Reshaping a minibinder against dihydroneopterin aldolase

The target is dihydroneopterin aldolase from Pseudomonadota: MAPDLARRIFIRDFRLQVSIGIHDFEKEGPQTVVVNVDLLLAPADKAHNDRIANVLNYDTVHDGITALAKSRHFNLQETLVDAIIDLCLAQPGVIEARVSTEKPDVYKDCRVGYEAVRRR

The starting design is a helical minibinder of 80 residues: SRLSIAELFERAEELAEELGVSQQVETAFLALALIFAKADGDEELFEEAWENFKEEVRGEVSEEILEEMERFLRENLERR

Predicted structure:
């Protein structure tokens, strides 16, 4: 029996400027959103992993999320989280994506946000 | 001449808007564009990603739209 080799890519406390919210003033300029991502990778033999490493790495995830966040307006944090999960799950070798967003200035004494987890 | 990821996403978004596809299809297309940009001439990986994309958007886009999307990717991400 071969051991199950579980691997993850993660990005922590990723600060982005995002056009987000349903109010007219929110549509006129970006807000700071903090993103956290955890991706579970499919087990694969070494040759397969070497072939996909140029595509799936933390730089790819970072650059893709940056470009996605700039690409359009998001009405809700849920919509942004779902779009990030969609982007990540489409990448080769990703089997589960956990993504959260926070608006850092809602409360002085805690962090609040939205998180979703989806499996392929 | 290769585009940056940001330039690629901007052009891919413009095409998706012109073609009138849903935001879900647009996001799937951007995800595909990201794979293709990073694959850098790995045709096997591109074909896998392209087939997965077609299955994901099955019934949501016409064959003509799929042809436009594939042409866009190949034209903007040409390899040697």
């Amino acid at each position: 029996m071969a051991p199950d080799l579980a691997r993850r890519i993660f990005i922590r406390d990723f600060r982005l400027q995002v056009s987000i919210g349903i109010h007219d003033f929110e549509k006129e300029g970006p807000q700071t959103v903090v993103v956290n991502v955890d991706l579970l990778l499919a087990p694969a033999d070494k040759a397969h992993n070497d072939r996909i490493a140029n595509v799936l790495n933390y730089d790819t995830v970072h650059d893709g999320i940056t470009a996605l966040a700039k690409s359009r307006h998001f009405n809700l944090q849920e919509t942004l989280v779902d779009a990030i999960i969609d982007l990540c799950l489409a990448q080769p070798g990703v089997i589960e994506a956990r993504v959260s967003t926070e608006k850092p200035d809602v409360y002085k004494d805690c962090r609040v946000g939205y998180e979703a987890v989806r499996r392929r | 001449s290769r585009l940056s990821i940001a330039e690629l996403f901007e052009r891919a978004e413009e095409l998706a808007e012109e073609l009138g596809v849903s935001q879900q299809v647009e996001t799937a297309f951007l995800a595909l564009a990201l794979i293709f940009a990073k694959a850098d001439g790995d045709e096997e990986l591109f074909e896998e990603a392209w087939e997965n994309f077609k299955e994901e958007v099955r019934g949501e886009v016409s064959e003509e739209i799929l042809e436009e999307m594939e042409r866009f990717l190949r034209e903007n991400l040409e390899r040697r």

The site is mostly helical. The target offers nonpolar side chains such as Val55, Ala67, Leu68 and Leu87, along with the charged Arg51, Asp63, Lys70 and Arg72, and the binder meets it with three helices. All structures and outcomes here are computed predictions, and real binding may differ. Each mutant carries one or two replacements in the binder and is compared with the parent sequence, the best design up to that point.

The first mutant combines E13H and A31T. The binder's Glu13, in helix 1, rests on target Ser71, while its Ala31, in helix 2, touches target Leu87 and makes a backbone hydrogen bond to target Gln91. Modeling suggests that, with these replacements, the binder loses much of its affinity. No reliable bound arrangement emerges. A branched threonine may crowd the space that alanine fits, but the histidine could also be responsible.

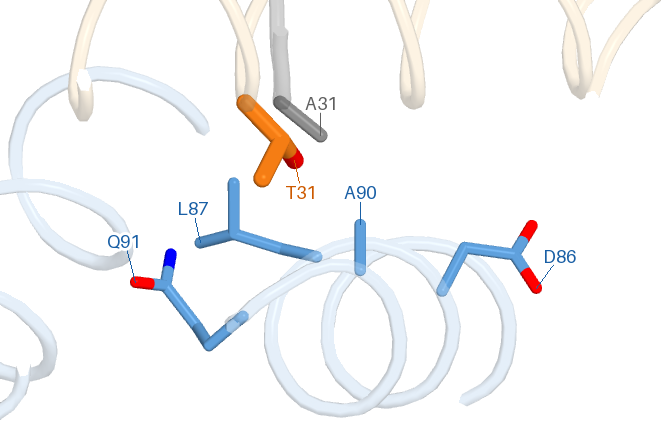
A31T beside target Leu87, Ala90 and Gln91, with the old side chain in gray, the new one in orange and target residues in blue. Each close-up shows one of several predicted models, with close polar atoms joined by dashes; only those that persist from model to model count as bonds in the text.

I35T replaces a helix 2 isoleucine that lies against target Val55, Gln91 and Pro92. This mutant is predicted to be a weaker binder than the parent sequence. Threonine still touches Pro92 and hydrogen bonds to Gln91, but no longer reaches Val55. Elsewhere, binder Asp42 gains a salt bridge to target Arg51, and binder Leu45 leaves target Ile52. The new polar contacts apparently do not repay the lost nonpolar ones.

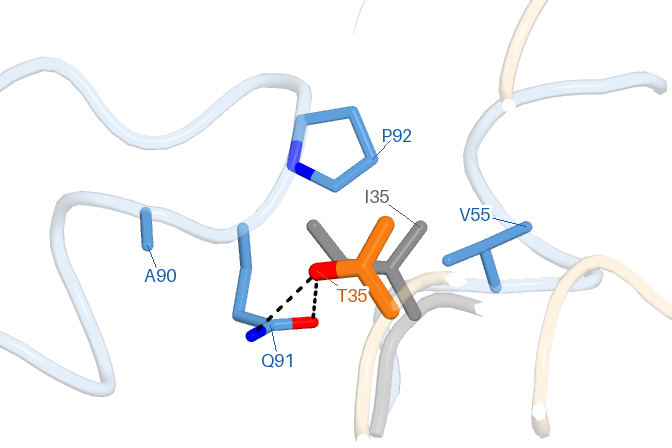
I35T with target Val55, Gln91 and Pro92.

L30M changes a helix 2 leucine that only grazes target Leu68, Ser71, Arg72 and Leu87. Next to the parent sequence, the mutant is expected to bind about equally well. Methionine settles on Ser71 and binder Asp42 pairs with target Arg51, while binder Phe9 and Leu45 lose touch with target Leu68 and Ile52, respectively. The gains and losses may cancel, and leucine stays.

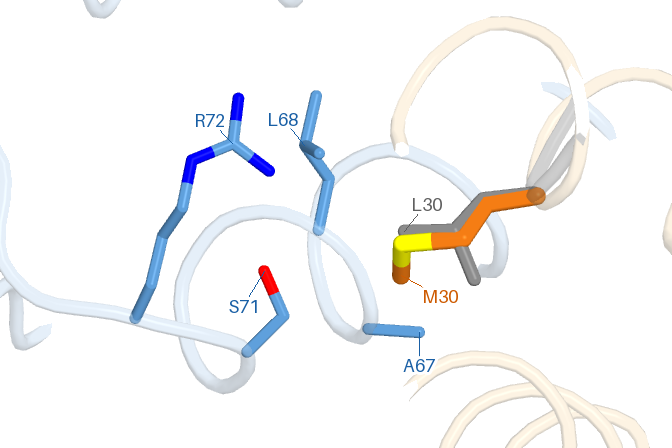
L30M near target Leu68, Ser71 and Arg72.

K38I and E44Q come together. In helix 2, the binder's Lys38 lies across target Val55 and Thr60 and forms a salt bridge with target Asp63. In helix 3, its Glu44 pairs with target Arg51. With both replacements in place, predicted binding falls sharply. The binder cannot be placed with confidence, plausibly because it has given up charges that complement the target's.

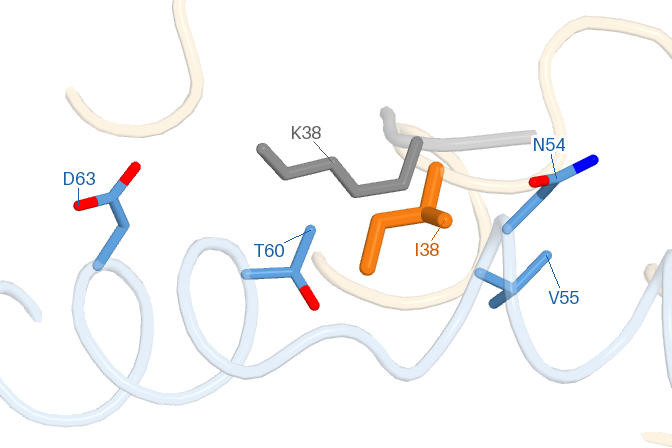
K38I with target Val55, Thr60 and Asp63.

I5S swaps a helix 1 isoleucine that leans on target Asp63. Under this replacement, computed affinity goes down. The binder's position becomes uncertain. Serine is small and polar, so it probably cannot cover the surface that isoleucine does.

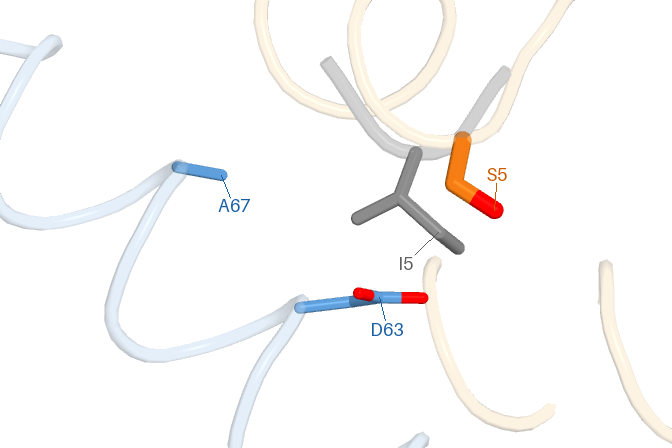
I5S beside target Asp63 and Ala67.

L34F alters the helix 2 leucine nestled against target Thr60, Gly64 and Leu87. The change is predicted to hurt binding badly, and no convincing complex forms. Glycine has no side chain, so target Gly64 likely leaves a shallow hollow that accepts leucine but not a larger, rigid ring.

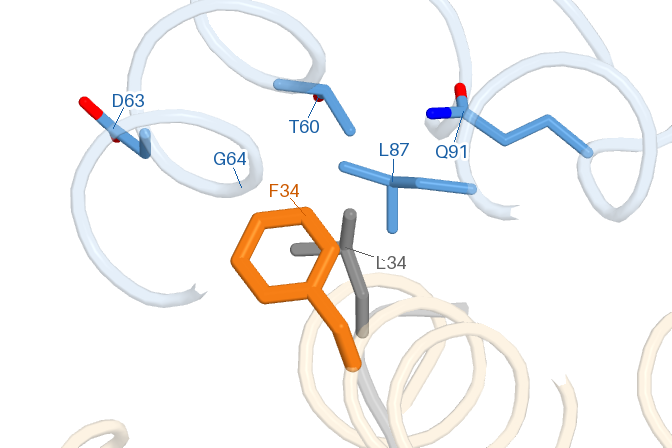
L34F among target Thr60, Gly64 and Leu87.

The next mutant pairs A6E with F46E. The binder's Ala6, in helix 1, just brushes target Ala67, and its Phe46, in helix 3, has no lasting contact with the target. Modeling suggests that the binder gains affinity, and this mutant becomes the parent sequence. The new Glu6 lies against target Lys70 and forms a salt bridge with it, while Glu46 stays out of the interface. That charge pair is the likelier explanation, though neither replacement is tested alone.

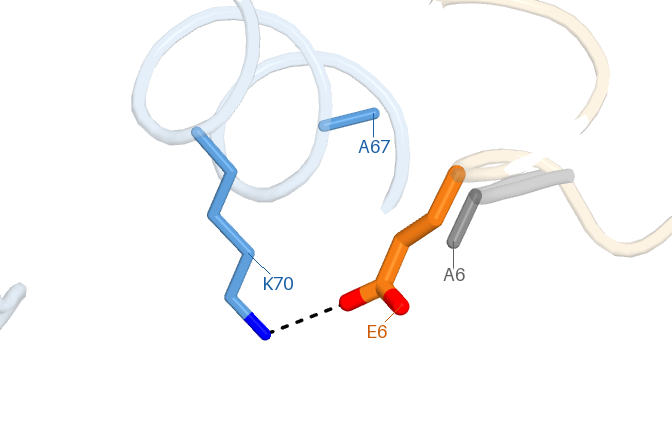
A6E with target Ala67 and Lys70.

E26W and E44W put tryptophans in helices 2 and 3. In the current parent sequence, the two glutamates only skim target Arg72 and Arg51, respectively. The mutant is predicted to be neither a stronger nor a weaker binder, and it is not carried forward. It docks differently, with its Trp26 grazing target Thr60 and its Trp44 making no steady contact. These contacts do not explain the level result.

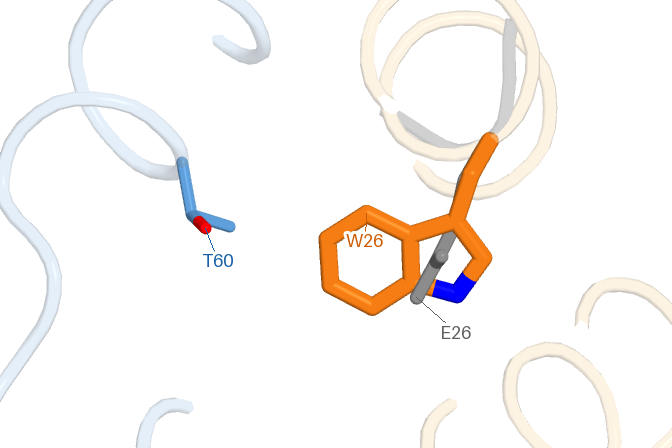
E26W near target Thr60, with the old binder laid onto the new pose.

L34E and L45P replace two binder leucines. Leu34 sits on target Thr60, Gly64 and Leu87, and Leu45, in helix 3, on target Arg51 and Ile52. Next to the parent sequence, this mutant is expected to bind far worse, and it finds no dependable position on the target. Either replacement could be the cause, since burying a charge is costly and proline tends to break a helix.

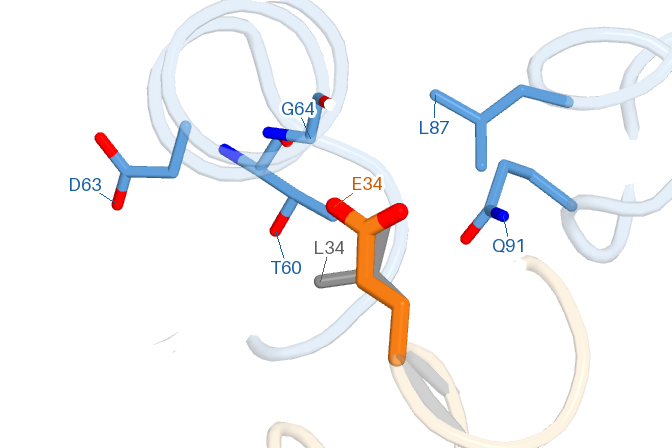
L34E near target Thr60, Gly64 and Leu87, with the mutant laid onto the earlier design's pose.

E13N replaces the helix 1 glutamate that rests on target Ser71. With asparagine in place, predicted binding rises, and the replacement joins the parent sequence. Asparagine keeps the contact and adds a hydrogen bond to the backbone of Ser71, although binder Leu34 slips off target Leu87. The shorter amide can donate a hydrogen bond, which a charged glutamate cannot, and that probably suits this spot.

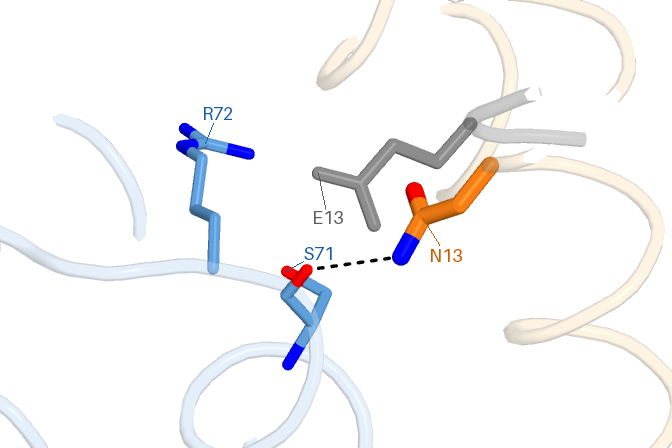
E13N beside target Ser71 and Arg72.

F9N and L34S are made together. At this stage the binder's Phe9, in helix 1, covers target Ala67, and its Leu34 covers target Thr60 and Gly64. Under these replacements, computed affinity drops steeply. There is no trustworthy complex to inspect, but trading two large nonpolar side chains for smaller polar ones likely removes much of the buried surface.

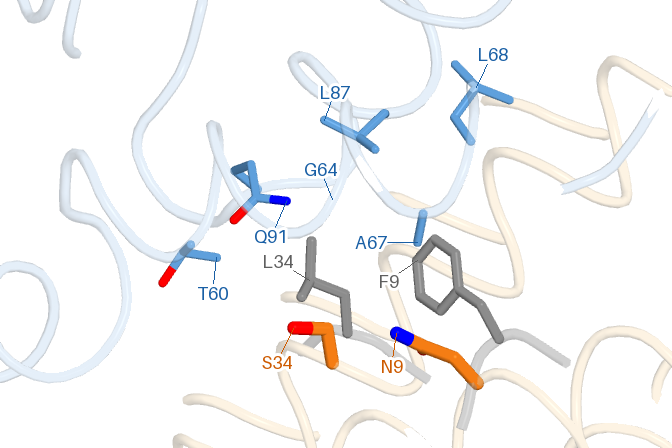
L34S and F9N with target Thr60, Gly64, Ala67 and Leu68.

K38F changes the lysine that spans target Val55 and Thr60 and pairs with target Asp63. The change is predicted to hurt binding. Phenylalanine still touches Val55 and Thr60, but the salt bridge is gone, as is the backbone hydrogen bond between binder Ala31 and target Gln91. This suggests that the lysine's charge matters along with its hydrocarbon stem, which also fits the mutant containing K38I.

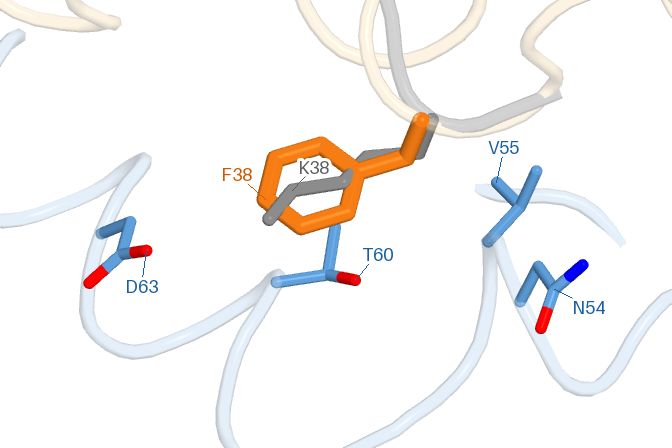
K38F with target Val55, Thr60 and Asp63.

I35S returns to the isoleucine lying against target Val55, Gln91 and Pro92. Modeling suggests that the binder loses a great deal of affinity, and its placement is no longer well defined. Threonine keeps a branch and a methyl group that serine lacks, and its predicted loss is milder, so this position appears to need nonpolar bulk.

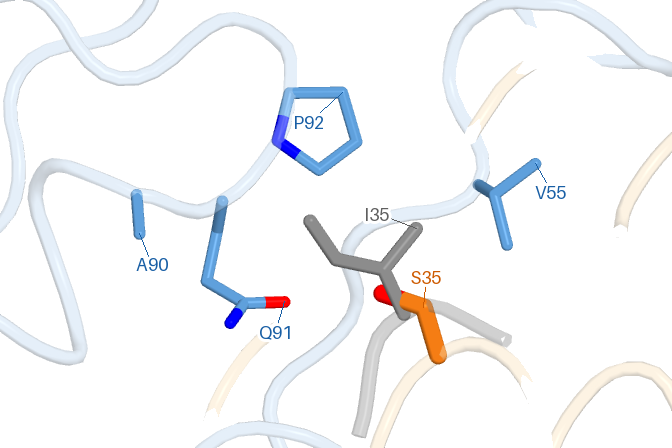
I35S with target Val55, Gln91 and Pro92.

E6D and F9V shorten two helix 1 side chains: the glutamate paired with target Lys70 and the phenylalanine on target Ala67. This mutant is predicted to be a weaker binder than the parent sequence. Aspartate keeps the salt bridge and valine still touches Ala67, yet the hydrogen bonds from binder Asn13 to the target's Ser71 backbone and from binder Ala31 to target Gln91 disappear. The shorter side chains may shift how the binder sits, though their effects cannot be separated.

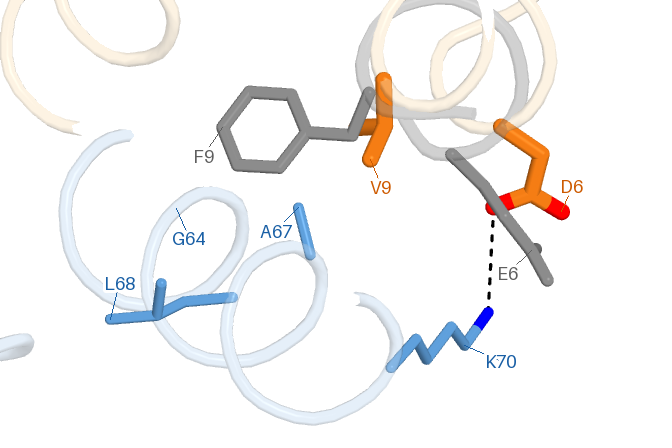
F9V and E6D near target Ala67, Leu68 and Lys70.

Q23E and T27I both fall in helix 2. The binder's Gln23 leans on target Arg72, and its Thr27 hydrogen bonds to that arginine and touches target Ala83. Next to the parent sequence, the mutant is expected to bind far better, and both replacements are kept. The new Glu23 adds a salt bridge to Arg72, while Ile27 fits against target Arg72, Ala83 and Asp86. Binder Ile5 and Glu6 also settle onto target Ala67, and Glu6 onto target Lys70. Charge pairing and broader packing may both contribute, in unknown shares.

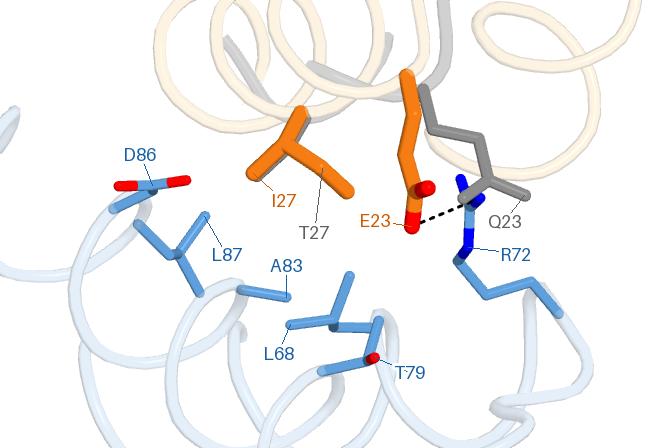
T27I and Q23E with target Arg72, Ala83 and Asp86.

N13E restores the original glutamate in place of the asparagine, which now hydrogen bonds to both the backbone and the side chain of target Ser71. With glutamate back, predicted binding falls. It forms a salt bridge with target Arg72, but the Ser71 bonds are lost, binder Glu23 no longer lies against Arg72, and binder Ile27 leaves target Ala83. An added salt bridge seems a poor trade when it unsettles neighboring contacts.

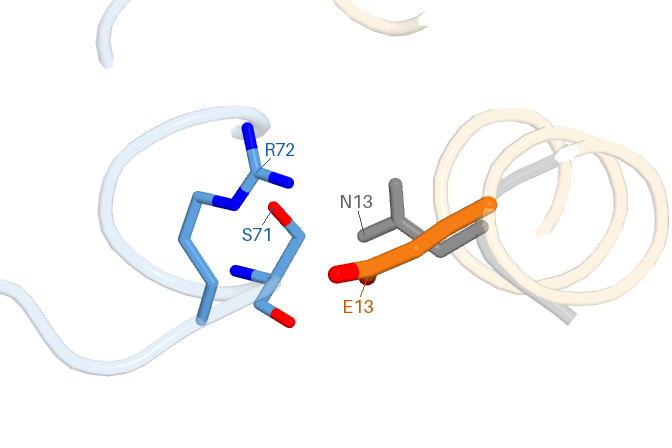
N13E beside target Ser71 and Arg72.

Q24S and E78A change a helix 2 glutamine and a loop glutamate, neither in steady contact with the target. The pair is predicted to be about neutral for binding, so the parent sequence stands. The new residues do not engage the target either, which probably explains the result.

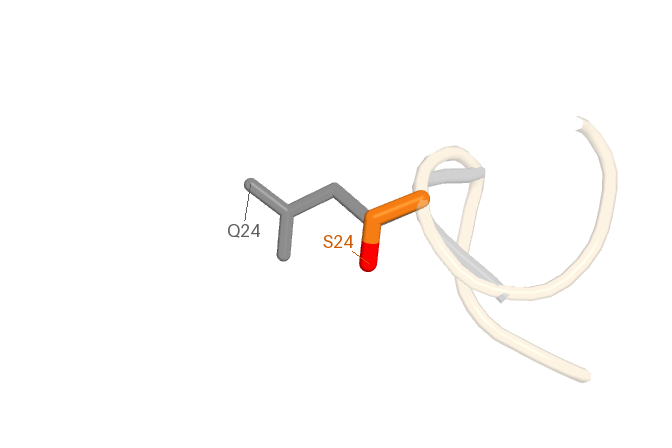
Q24S, with no target residue close enough to be drawn.

The best design overall carries A6E, E13N, Q23E, T27I and F46E. Its interface is confidently modeled, and it is predicted to bind far better than the starting design.

Its sequence is: SRLSIEELFERANELAEELGVSEQVEIAFLALALIFAKADGDEELEEEAWENFKEEVRGEVSEEILEEMERFLRENLERR

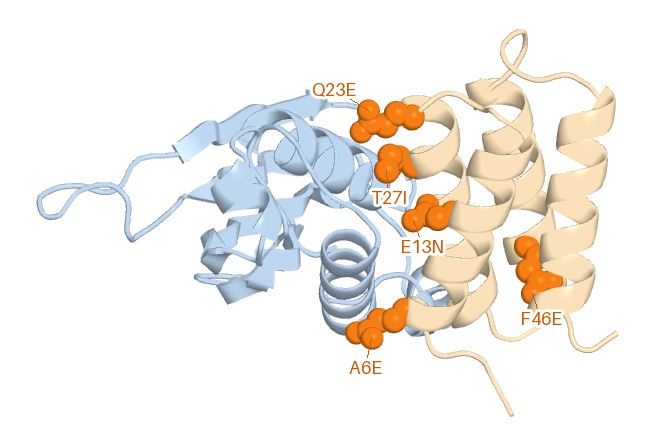
The whole final complex, with the target in pale blue, the binder in pale orange and the side chains that differ from the start as orange spheres.

Against this target, the predictions favor a well-fitted nonpolar center. On the binder, that means leucine at position 34 over target Gly64, isoleucine at 35 against target Val55 and Pro92, and isoleucine at 5 near target Ala67. Paired replacements also point to phenylalanine at 9, over target Ala67 and Leu68, and isoleucine at 27, by target Ala83.

Around that center, they favor polar side chains with specific partners: binder Lys38 for target Asp63, binder Asn13 for target Ser71 and, again on paired evidence, binder glutamates at 6 and 23 for target Lys70 and Arg72. They argue against small polar residues at 5 or 35, a bulky ring at 34, losing the positive charge at 38, and giving up the hydrogen bonds at 13 for another salt bridge.